# Mutational analysis of a minibinder against an AraC effector-binding domain

The target is an AraC effector-binding domain-containing protein from Paenibacillaceae.

Target sequence: MVEVRIEKKTAFKIVGRKTWVGQDNESFGQFWEECKNEGLLDVFESIRKNSPDTVTKSNAIGVSCVENDPSKRDFYFYVATECDCCPEGFDLEEYTVPASEWAIFQNYGEIPNALIEAELYAFKEWLPNSPYIHANVPEIEAYPPSKKSEKGFSCEFWLPIKEKK

Starting binder sequence: MLELPDFANATDKERYEFFREYLKESSGREDPSWDELSEEEQEYEGAISSRAYRKLLAYPSEEVIDFIYGDEDEDDQ

Predicted starting complex, target first:
Amino acid sequence: MVEVRIEKKTAFKIVGRKTWVGQDNESFGQFWEECKNEGLLDVFESIRKNSPDTVTKSNAIGVSCVENDPSKRDFYFYVATECDCCPEGFDLEEYTVPASEWAIFQNYGEIPNALIEAELYAFKEWLPNSPYIHANVPEIEAYPPSKKSEKGFSCEFWLPIKEKK
Amino acid sequence: MLELPDFANATDKERYEFFREYLKESSGREDPSWDELSEEEQEYEGAISSRAYRKLLAYPSEEVIDFIYGDEDEDDQ
């Protein structure tokens, strides 16, 4: 069952690779594998060992830059890790996730299915019945550490929110 | 897991109906059919379904999963 918590977070910086997700359906879901094949995960591992404190508690996150319109189909998607700037010797994209209040939807299961269930619950059930609207901030997929269990892996969909006025 | 329609040719209706069936099976949700949605609702639901569908097209490798969840479990003992 998808669980929800609300937390305020300050702005934080990420580094990684981005891709344009558009109507021609660039393989959004294959981008993680492309990043792995390019050695990005080794770079992230080094960053995390040197800077273990993160807002998302995740080794890597996905960031969907739908900040102007949550129904937008064309946006930049990042595979990234938290870091104040691109480390010397690397050519990584930098992005600042704005400060926001977040509705954080936690689920367990197979990836990406559990994340998708959380996202669909957020948009189809939770948000319409809440006093909030989507804030003008990217959406985040986060993967906090969890031990393997018969429920599968933990994941979180972070929905930026603000009060309806 | 339900069979995915062809990615390059899936319409918004097909993607919405895929997730409608998926959510019915996984959580017991009873959502309206695509044809019962207004034009404005179709635009909104289509965008949500399109994003979710594109995430399903990648099956992450064991190596990606191991990194994401901190395969340093031997170091956490």
């Amino acid at each position: 069952m998808v669980e929800v918590r609300i937390e305020k977070k300050t702005a934080f910086k990420i580094v990684g690779r981005k891709t344009w997700v558009g109507q021609d359906n660039e393989s959004f879901g294959q981008f993680w594998e492309e990043c792995k094949n390019e050695g990005l995960l080794d770079v992230f591992e080094s960053i995390r060992k040197n800077s273990p404190d993160t807002v998302t508690k995740s080794n890597a996150i996905g960031v969907s830059c739908v900040e102007n319109d949550p129904s937008k189909r064309d946006f930049y998607f990042y595979v990234a890790t938290e870091c104040d700037c691109c480390p010397e010797g690397f050519d990584l994209e930098e992005y600042t996730v704005p400060a926001s209040e977040w509705a954080i939807f936690q689920n367990y299961g197979e990836i990406p299915n559990a994340l998708i269930e959380a996202e669909l619950y957020a948009f189809k059930e939770w948000l319409p019945n809440s006093p909030y609207i989507h804030a003008n901030v990217p959406e985040i997929e986060a993967y906090p550490p969890s031990k393997k269990s018969e429920k599968g892996f933990s994941c979180e969909f972070w929905l930026p929110i603000k009060e309806k006025k | 897991m339900l069979e995915l329609p062809d990615f390059a040719n899936a319409t918004d209706k097909e993607r919405y109906e895929f997730f409608r069936e998926y959510l019915k099976e996984s959580s017991g949700r009873e959502d309206p059919s695509w044809d019962e949605l207004s034009e404005e609702e179709q635009e909104y639901e289509g965008a949500i379904s399109s994003r979710a569908y594109r995430k399903l097209l990648a099956y992450p490798s064991e190596e990606v999963i191991d990194f994401i969840y901190g395969d340093e479990d031997e170091d956490d003992q």

All structures and effects on binding described here are computational predictions, not measurements.

## Round 1: F19Y and L23A

One would expect the F19Y/L23A variant to bind far more weakly than the starting design, which remains the current lead. In the binder's first helix, Phe19 rests against target Ile116 and Leu120, and Leu23 against Leu120 and Lys124. Tyr19 keeps only Leu120, while Ala23 makes no lasting contact. Reduced hydrophobic cover of this target helix is a likely cause, though the two mutations cannot be separated.

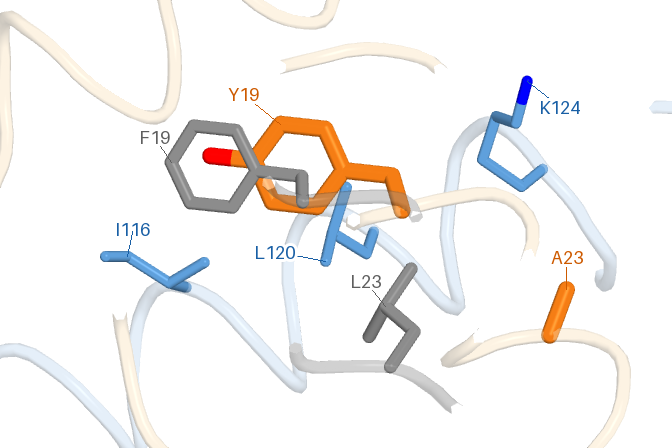
F19Y and L23A beside target Ile116, Leu120 and Lys124, with old side chains in gray, new ones in orange and target residues in blue. Dashes in these pictures mark polar contacts in a single prediction; some don't hold up in repeat predictions, and the text doesn't count them.

## Round 2: G46L and E63K

G46L with E63K is predicted to weaken binding, and the pair is dropped. Leu46, in the second helix, leans on target Arg73, which glycine only grazed. Position 63, in the third helix, reverses its charge but stays at the fringe of target Lys36. Added bulk or a positive charge near lysine may be unfavorable, but the contacts offer no clear explanation.

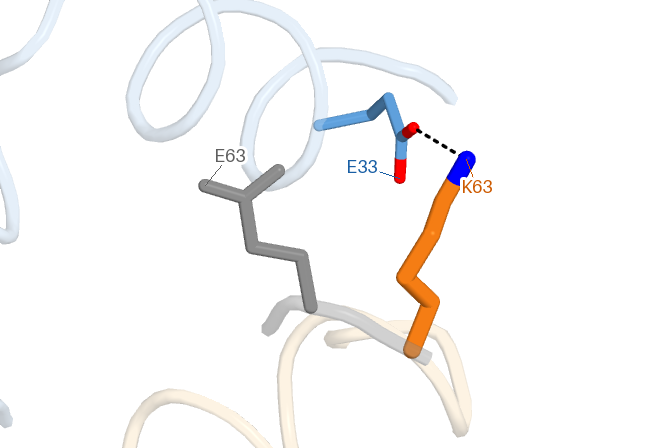
E63K near target Glu33, with the old binder laid onto the new pose.

## Round 3: E74S

With the current lead as the baseline, E74S leaves predicted affinity about the same and is not kept. Neither glutamate nor serine at this position in the binder's tail engages the target steadily.

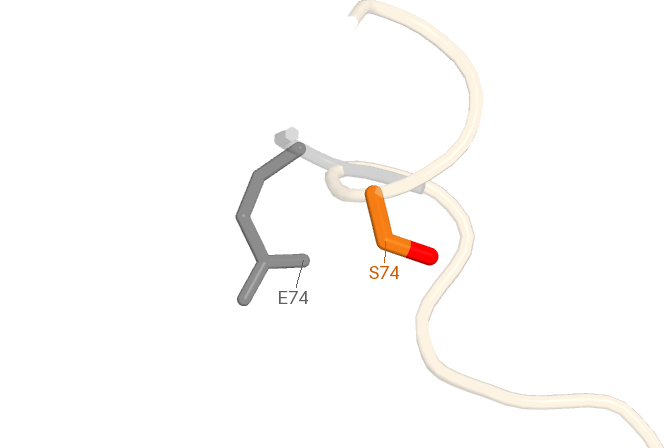
E74S, with no target residue close enough to be drawn.

## Round 4: Y59A and F67Y

One would expect the Y59A/F67Y variant to bind more tightly, and it becomes the current lead. The binder's loop residue Tyr59 had no stable partner, whereas Ala59 sits against target Pro112. In the third helix, Phe67 lay against target Leu41, Phe44, Glu45 and Asn59. Tyr67 retains Leu41 but shifts toward Lys36 and Asp42, forming a hydrogen bond to Asp42 that the phenylalanine ring cannot make. Either mutation could supply the gain.

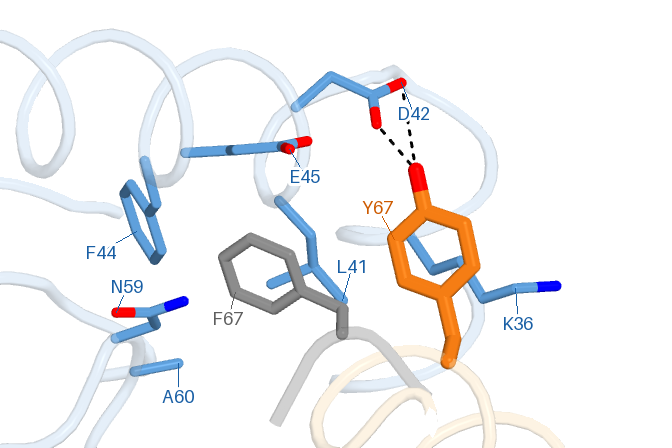
F67Y among target Lys36, Leu41, Asp42, Phe44, Glu45, Asn59 and Ala60.

## Round 5: Y22N and E45L

Y22N with E45L weakens binding in the model, so the lead stands. In the first helix, Tyr22 both touches and hydrogen-bonds to target Glu117, while the shorter Asn22 loses contact. In the second helix, uncharged Leu45 forfeits the salt bridge from binder Glu45 to target Lys124. Binder Asp31 pairs with that lysine instead, apparently without making up for the losses.

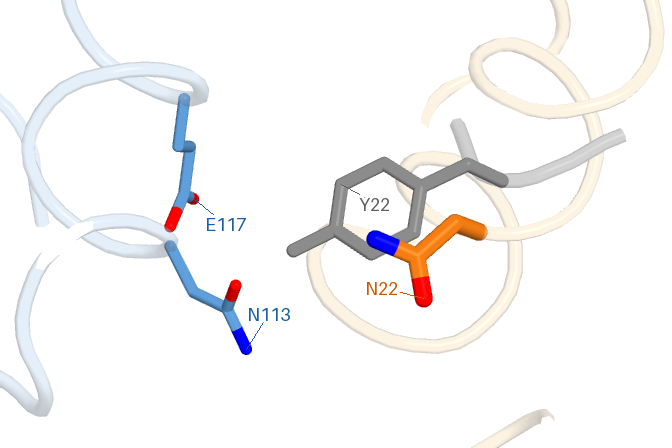
Y22N near target Asn113 and Glu117.

## Round 6: E45Q and Y69P

Relative to the current lead, E45Q with Y69P lowers predicted affinity and is discarded. Gln45 reduces the salt bridge with target Lys124 to a hydrogen bond. In the third helix, Tyr69 covers target Tyr143 through Ser146 and Phe153, and hydrogen-bonds to the Ser154 backbone. Pro69 abandons that patch for target Glu45 and Asn59. Both the lost charge and the lost tyrosine contacts may contribute.

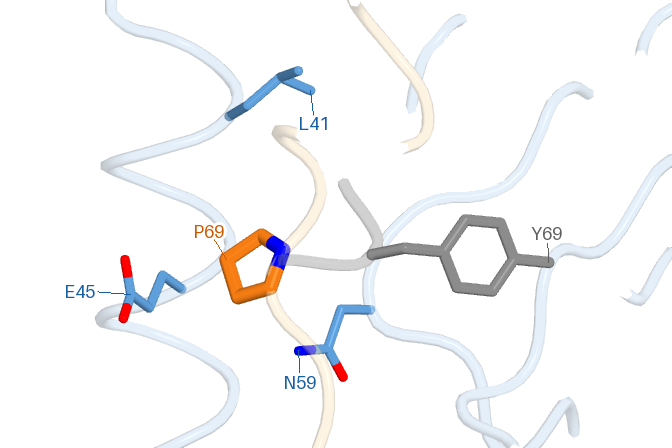
Y69P near target Leu41, Glu45 and Asn59, with the old binder laid onto the new pose.

## Round 7: I65L and D66R

The I65L/D66R variant would be expected to bind about as tightly as the current lead, which is retained. Within the third helix, Leu65 meets the same target residues as isoleucine (Ile111, Tyr143 and Phe153), suggesting that either hydrophobic shape fits. Arg66 lies more fully against Phe153 than aspartate does, to no evident benefit.

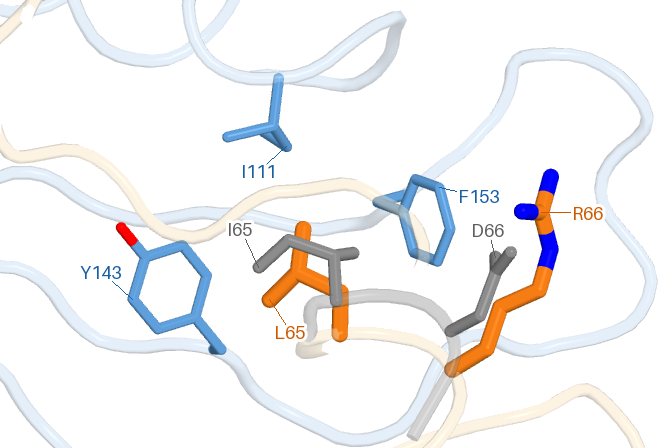
I65L and D66R beside target Ile111, Tyr143 and Phe153.

## Round 8: D66W and Y67H

D66W with Y67H has essentially no predicted effect on binding and is not carried forward. Trp66 spreads over target Lys148 and Phe153, a surface that aspartate hardly reaches. His67 preserves tyrosine's contacts with target Lys36 and Leu41 and its hydrogen bond to Asp42, so another polar ring seems able to fill this role.

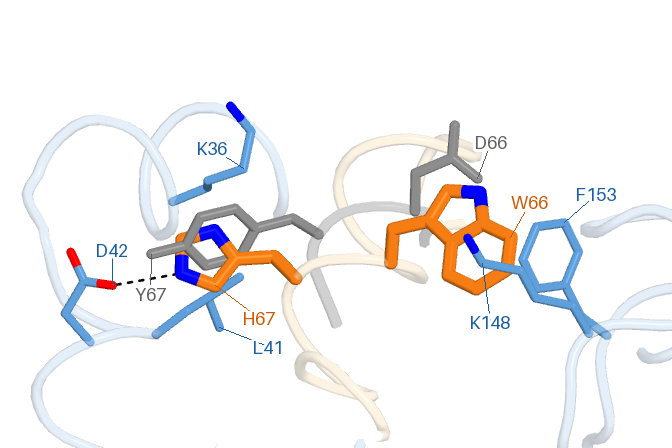
Y67H and D66W with target Lys36, Leu41, Asp42, Lys148 and Phe153.

## Round 9: D31R and Y69I

Against the current lead, D31R with Y69I sharply lowers predicted affinity, and both are dropped. Binder loop residue Asp31 only brushes target Lys124. Arg31 gains a salt bridge to target Glu125 but presses a positive charge against that lysine. Ile69 merely skims the target patch around Tyr143, and its side chain cannot replace tyrosine's hydrogen bond. Repulsion and poorer anchoring are both plausible causes.

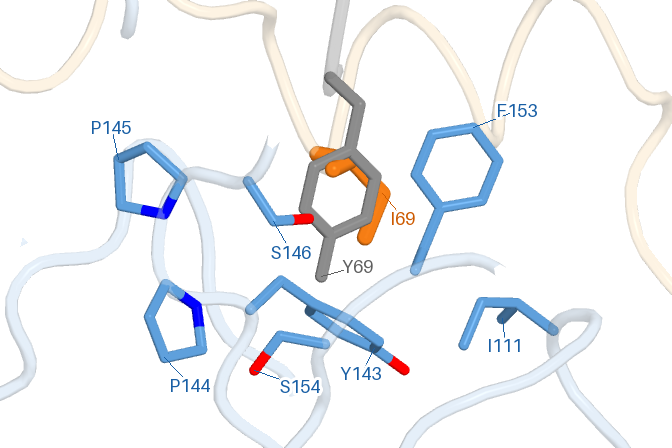
Y69I beside target Ile111, Tyr143, Pro144, Pro145, Ser146, Phe153 and Ser154.

## Round 10: Y22W and E63A

One would expect the Y22W/E63A variant to bind about as tightly as the current lead, which stays in place. Trp22 keeps the hydrogen bond to target Glu117 and extends onto Asn113 and Ile116, so a larger aromatic appears tolerated. Ala63 removes a negative charge near target Glu33, but the pair yields no net gain.

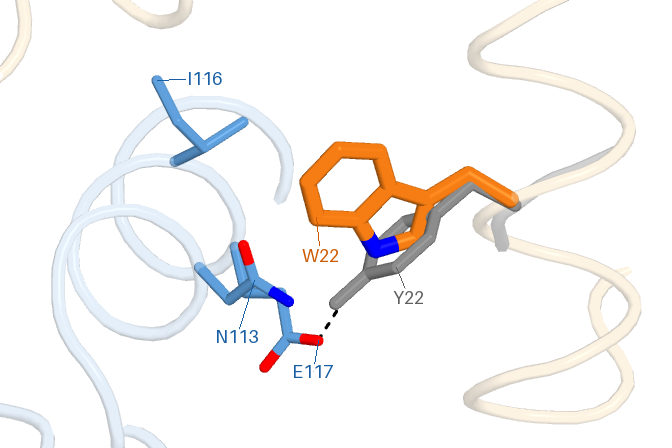
Y22W against target Asn113, Ile116 and Glu117.

## Round 11: S26R

S26R is predicted to improve binding, and this variant becomes the current lead. Ser26, in the first helix, has no consistent contact, whereas arginine forms salt bridges with target Glu110 and Glu117. This mutation is tested alone, so the gain is its own, probably because a long, positively charged side chain can reach both carboxylates.

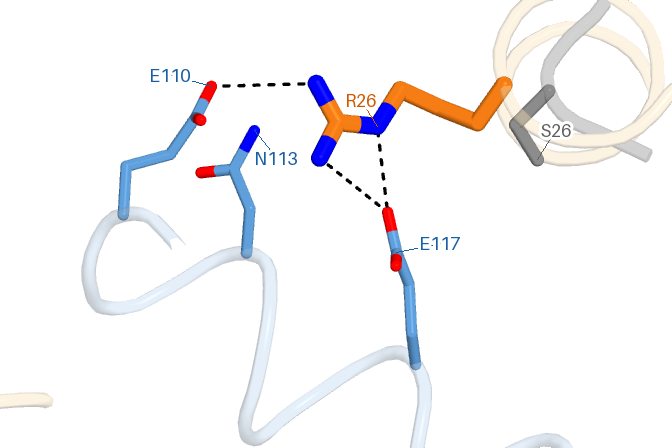
S26R with target Glu110, Asn113 and Glu117.

## Round 12: Y22R and D66E

With the new lead as the baseline, Y22R with D66E greatly lowers predicted affinity and is not adopted. Tyr22 touches and hydrogen-bonds to target Asn113 and Glu117, but Arg22 holds neither, despite its complementary charge to glutamate. Glu66 rests on target Phe153 just as aspartate does in this lead. Loss of the ring at position 22 is therefore the likelier cause.

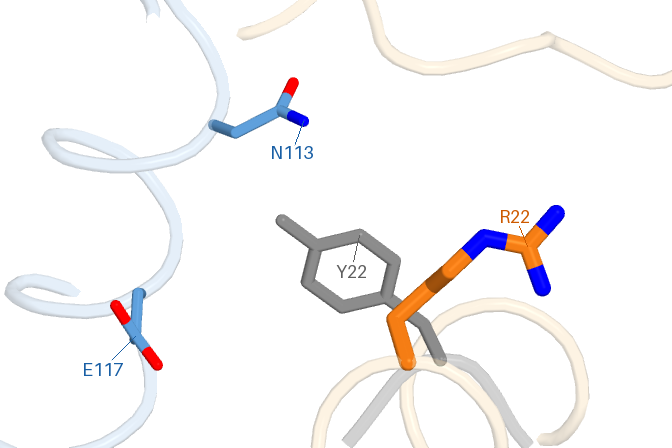
Y22R near target Asn113 and Glu117.

## Round 13: F7M and E45A

The F7M/E45A variant would be expected to bind more weakly, leaving the lead unchanged. Met7, in the binder's opening loop, loses phenylalanine's contacts with target Gln23 and Phe28. Ala45 gives up the salt bridge to target Lys124, which binder Asp31 again takes over. Every replacement of binder Glu45 so far accompanies a predicted decline, hinting that its charge matters, though none is isolated.

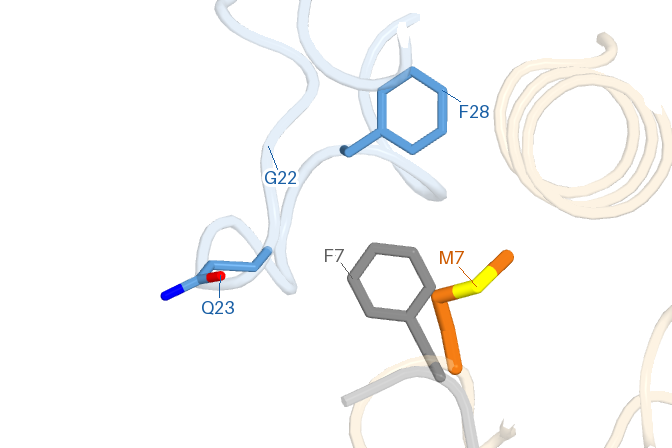
F7M near target Gly22, Gln23 and Phe28.

## Round 14: E74S

E74S, now made in the Arg26 lead, has no appreciable effect on predicted binding and is again left out. As in round 3, neither side chain finds a steady partner on the target.

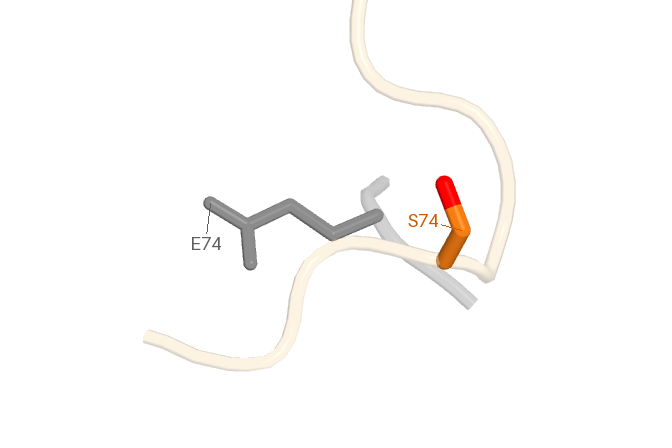
E74S, again with no target residue near enough to be drawn.

## Round 15: Y22F and A47L

Relative to the current lead, Y22F with A47L raises predicted affinity, and both are carried forward. Phe22 gives up tyrosine's hydrogen bonds but keeps contact with target Asn113 and Glu117 and adds Ile116 and Leu120. In the second helix, Ala47 rested on target Ser71, whereas Leu47 only grazes the loop from Pro70 to Arg73. The contacts point toward better hydrophobic packing by Phe22, although Leu47 may contribute.

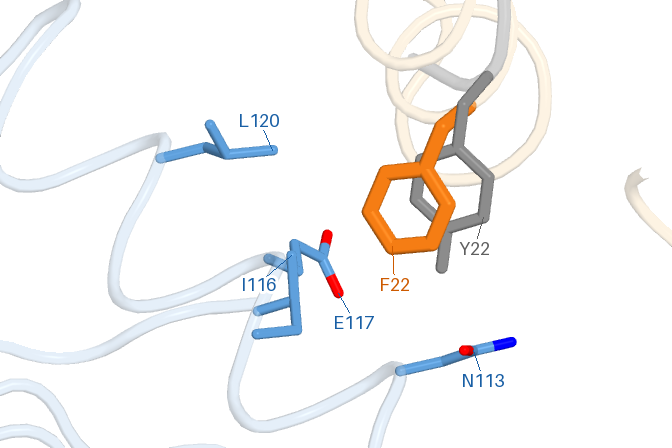
Y22F against target Asn113, Ile116, Glu117 and Leu120.

## Round 16: F7P and R54K

One would expect the F7P/R54K variant to bind about as tightly as the current lead, which is retained. Pro7 loses contact with target Gly22, Gln23 and Phe28. This suggests that Phe7 is dispensable and shifts suspicion in round 13 toward E45A. In the second helix, Lys54 reproduces arginine's salt bridge to target Asp74, its hydrogen bond to the Arg73 backbone and its packing with Val21 and Phe75.

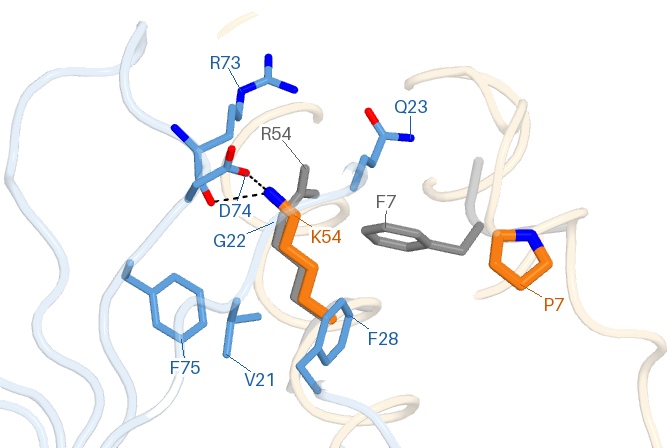
R54K and F7P with target Val21, Gly22, Gln23, Phe28, Arg73, Asp74 and Phe75.

## Round 17: Y69N and E74S

Y69N with E74S leaves predicted binding about the same, and neither is kept. In this lead, Tyr69 hydrogen-bonds to the backbones of target Asn59 and Tyr143. Asn69 still bonds to both residues and touches Pro145, while position 74 stays out of contact. Set beside the proline and isoleucine variants, this suggests that hydrogen bonding matters more than ring size at position 69.

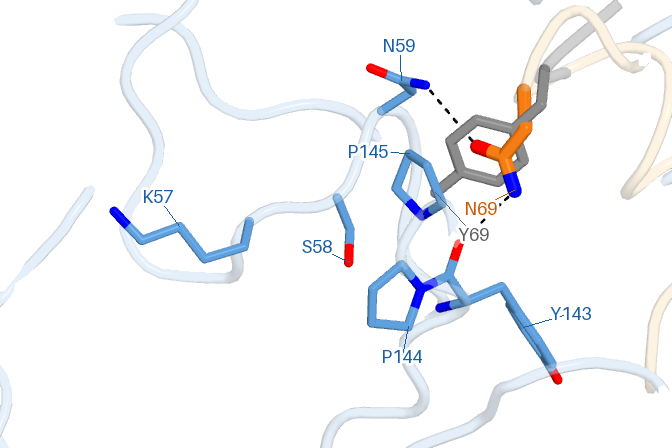
Y69N beside target Lys57, Ser58, Asn59, Tyr143, Pro144 and Pro145.

## Round 18: G46R and P60A

Against the current lead, G46R with P60A greatly lowers predicted affinity, and the pair is dropped. Arg46 brings a positive charge close to target Arg73, which glycine scarcely touches. In the binder's loop, Ala60 loses proline's contacts with target Trp32 and Tyr143. Either could be responsible, although the decline with Leu46 in round 2 also suggests that bulk is unwelcome at position 46.

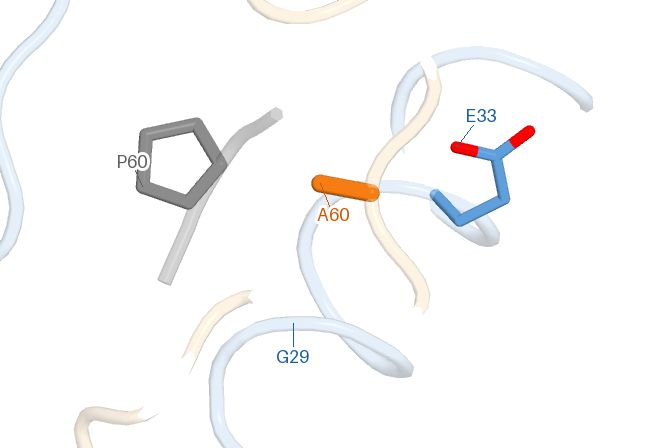
P60A near target Gly29 and Glu33, with the old binder laid onto the new pose.

## The final design and the target's preferences

The best design is the round 15 lead, which carries Y22F, S26R, A47L, Y59A and F67Y. Its modelled interface is confident, and it is predicted to bind far more tightly than the starting design.

Final binder sequence: MLELPDFANATDKERYEFFREFLKERSGREDPSWDELSEEEQEYEGLISSRAYRKLLAAPSEEVIDYIYGDEDEDDQ

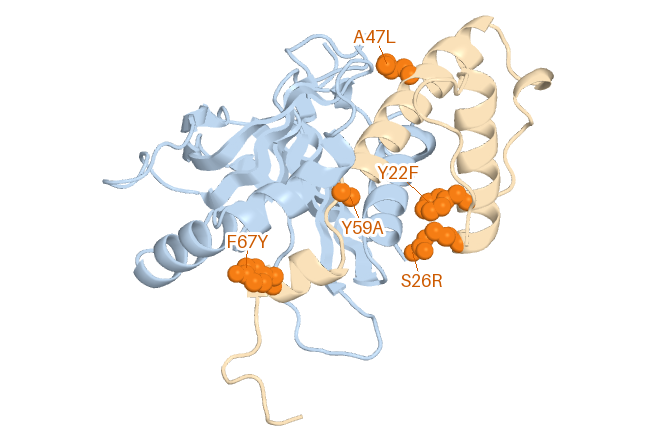
The final complex, with the target in pale blue, the binder in pale orange and the side chains that differ from the start as orange spheres.

The predictions favor hydrophobic cover of target Ile116 and Leu120 by binder Phe19, Leu23 and an aromatic residue at 22, with phenylalanine in the best design. Around this patch they favor complementary charges: binder Arg26 for target Glu110 and Glu117, and binder Glu45 for target Lys124. Arginine or lysine at binder position 54 suits target Asp74.

Further along the binder, the favored arrangement has a small residue at 59 against target Pro112, proline at 60 against Trp32 and Tyr143, and isoleucine or leucine at 65 against Tyr143 and Phe153. A polar ring at 67 reaches target Asp42, and a hydrogen-bonding side chain at 69 engages the region around target Tyr143. Binder positions 7, 66 and 74 appear permissive.

The predictions argue against shrinking Leu23 or Pro60, removing the ring at 22, neutralizing binder Glu45, enlarging Gly46, placing proline or isoleucine at 69, and adding positive charge beside target Arg73 or Lys124. These cautions rest on paired mutations, and only S26R has a predicted benefit shown in isolation.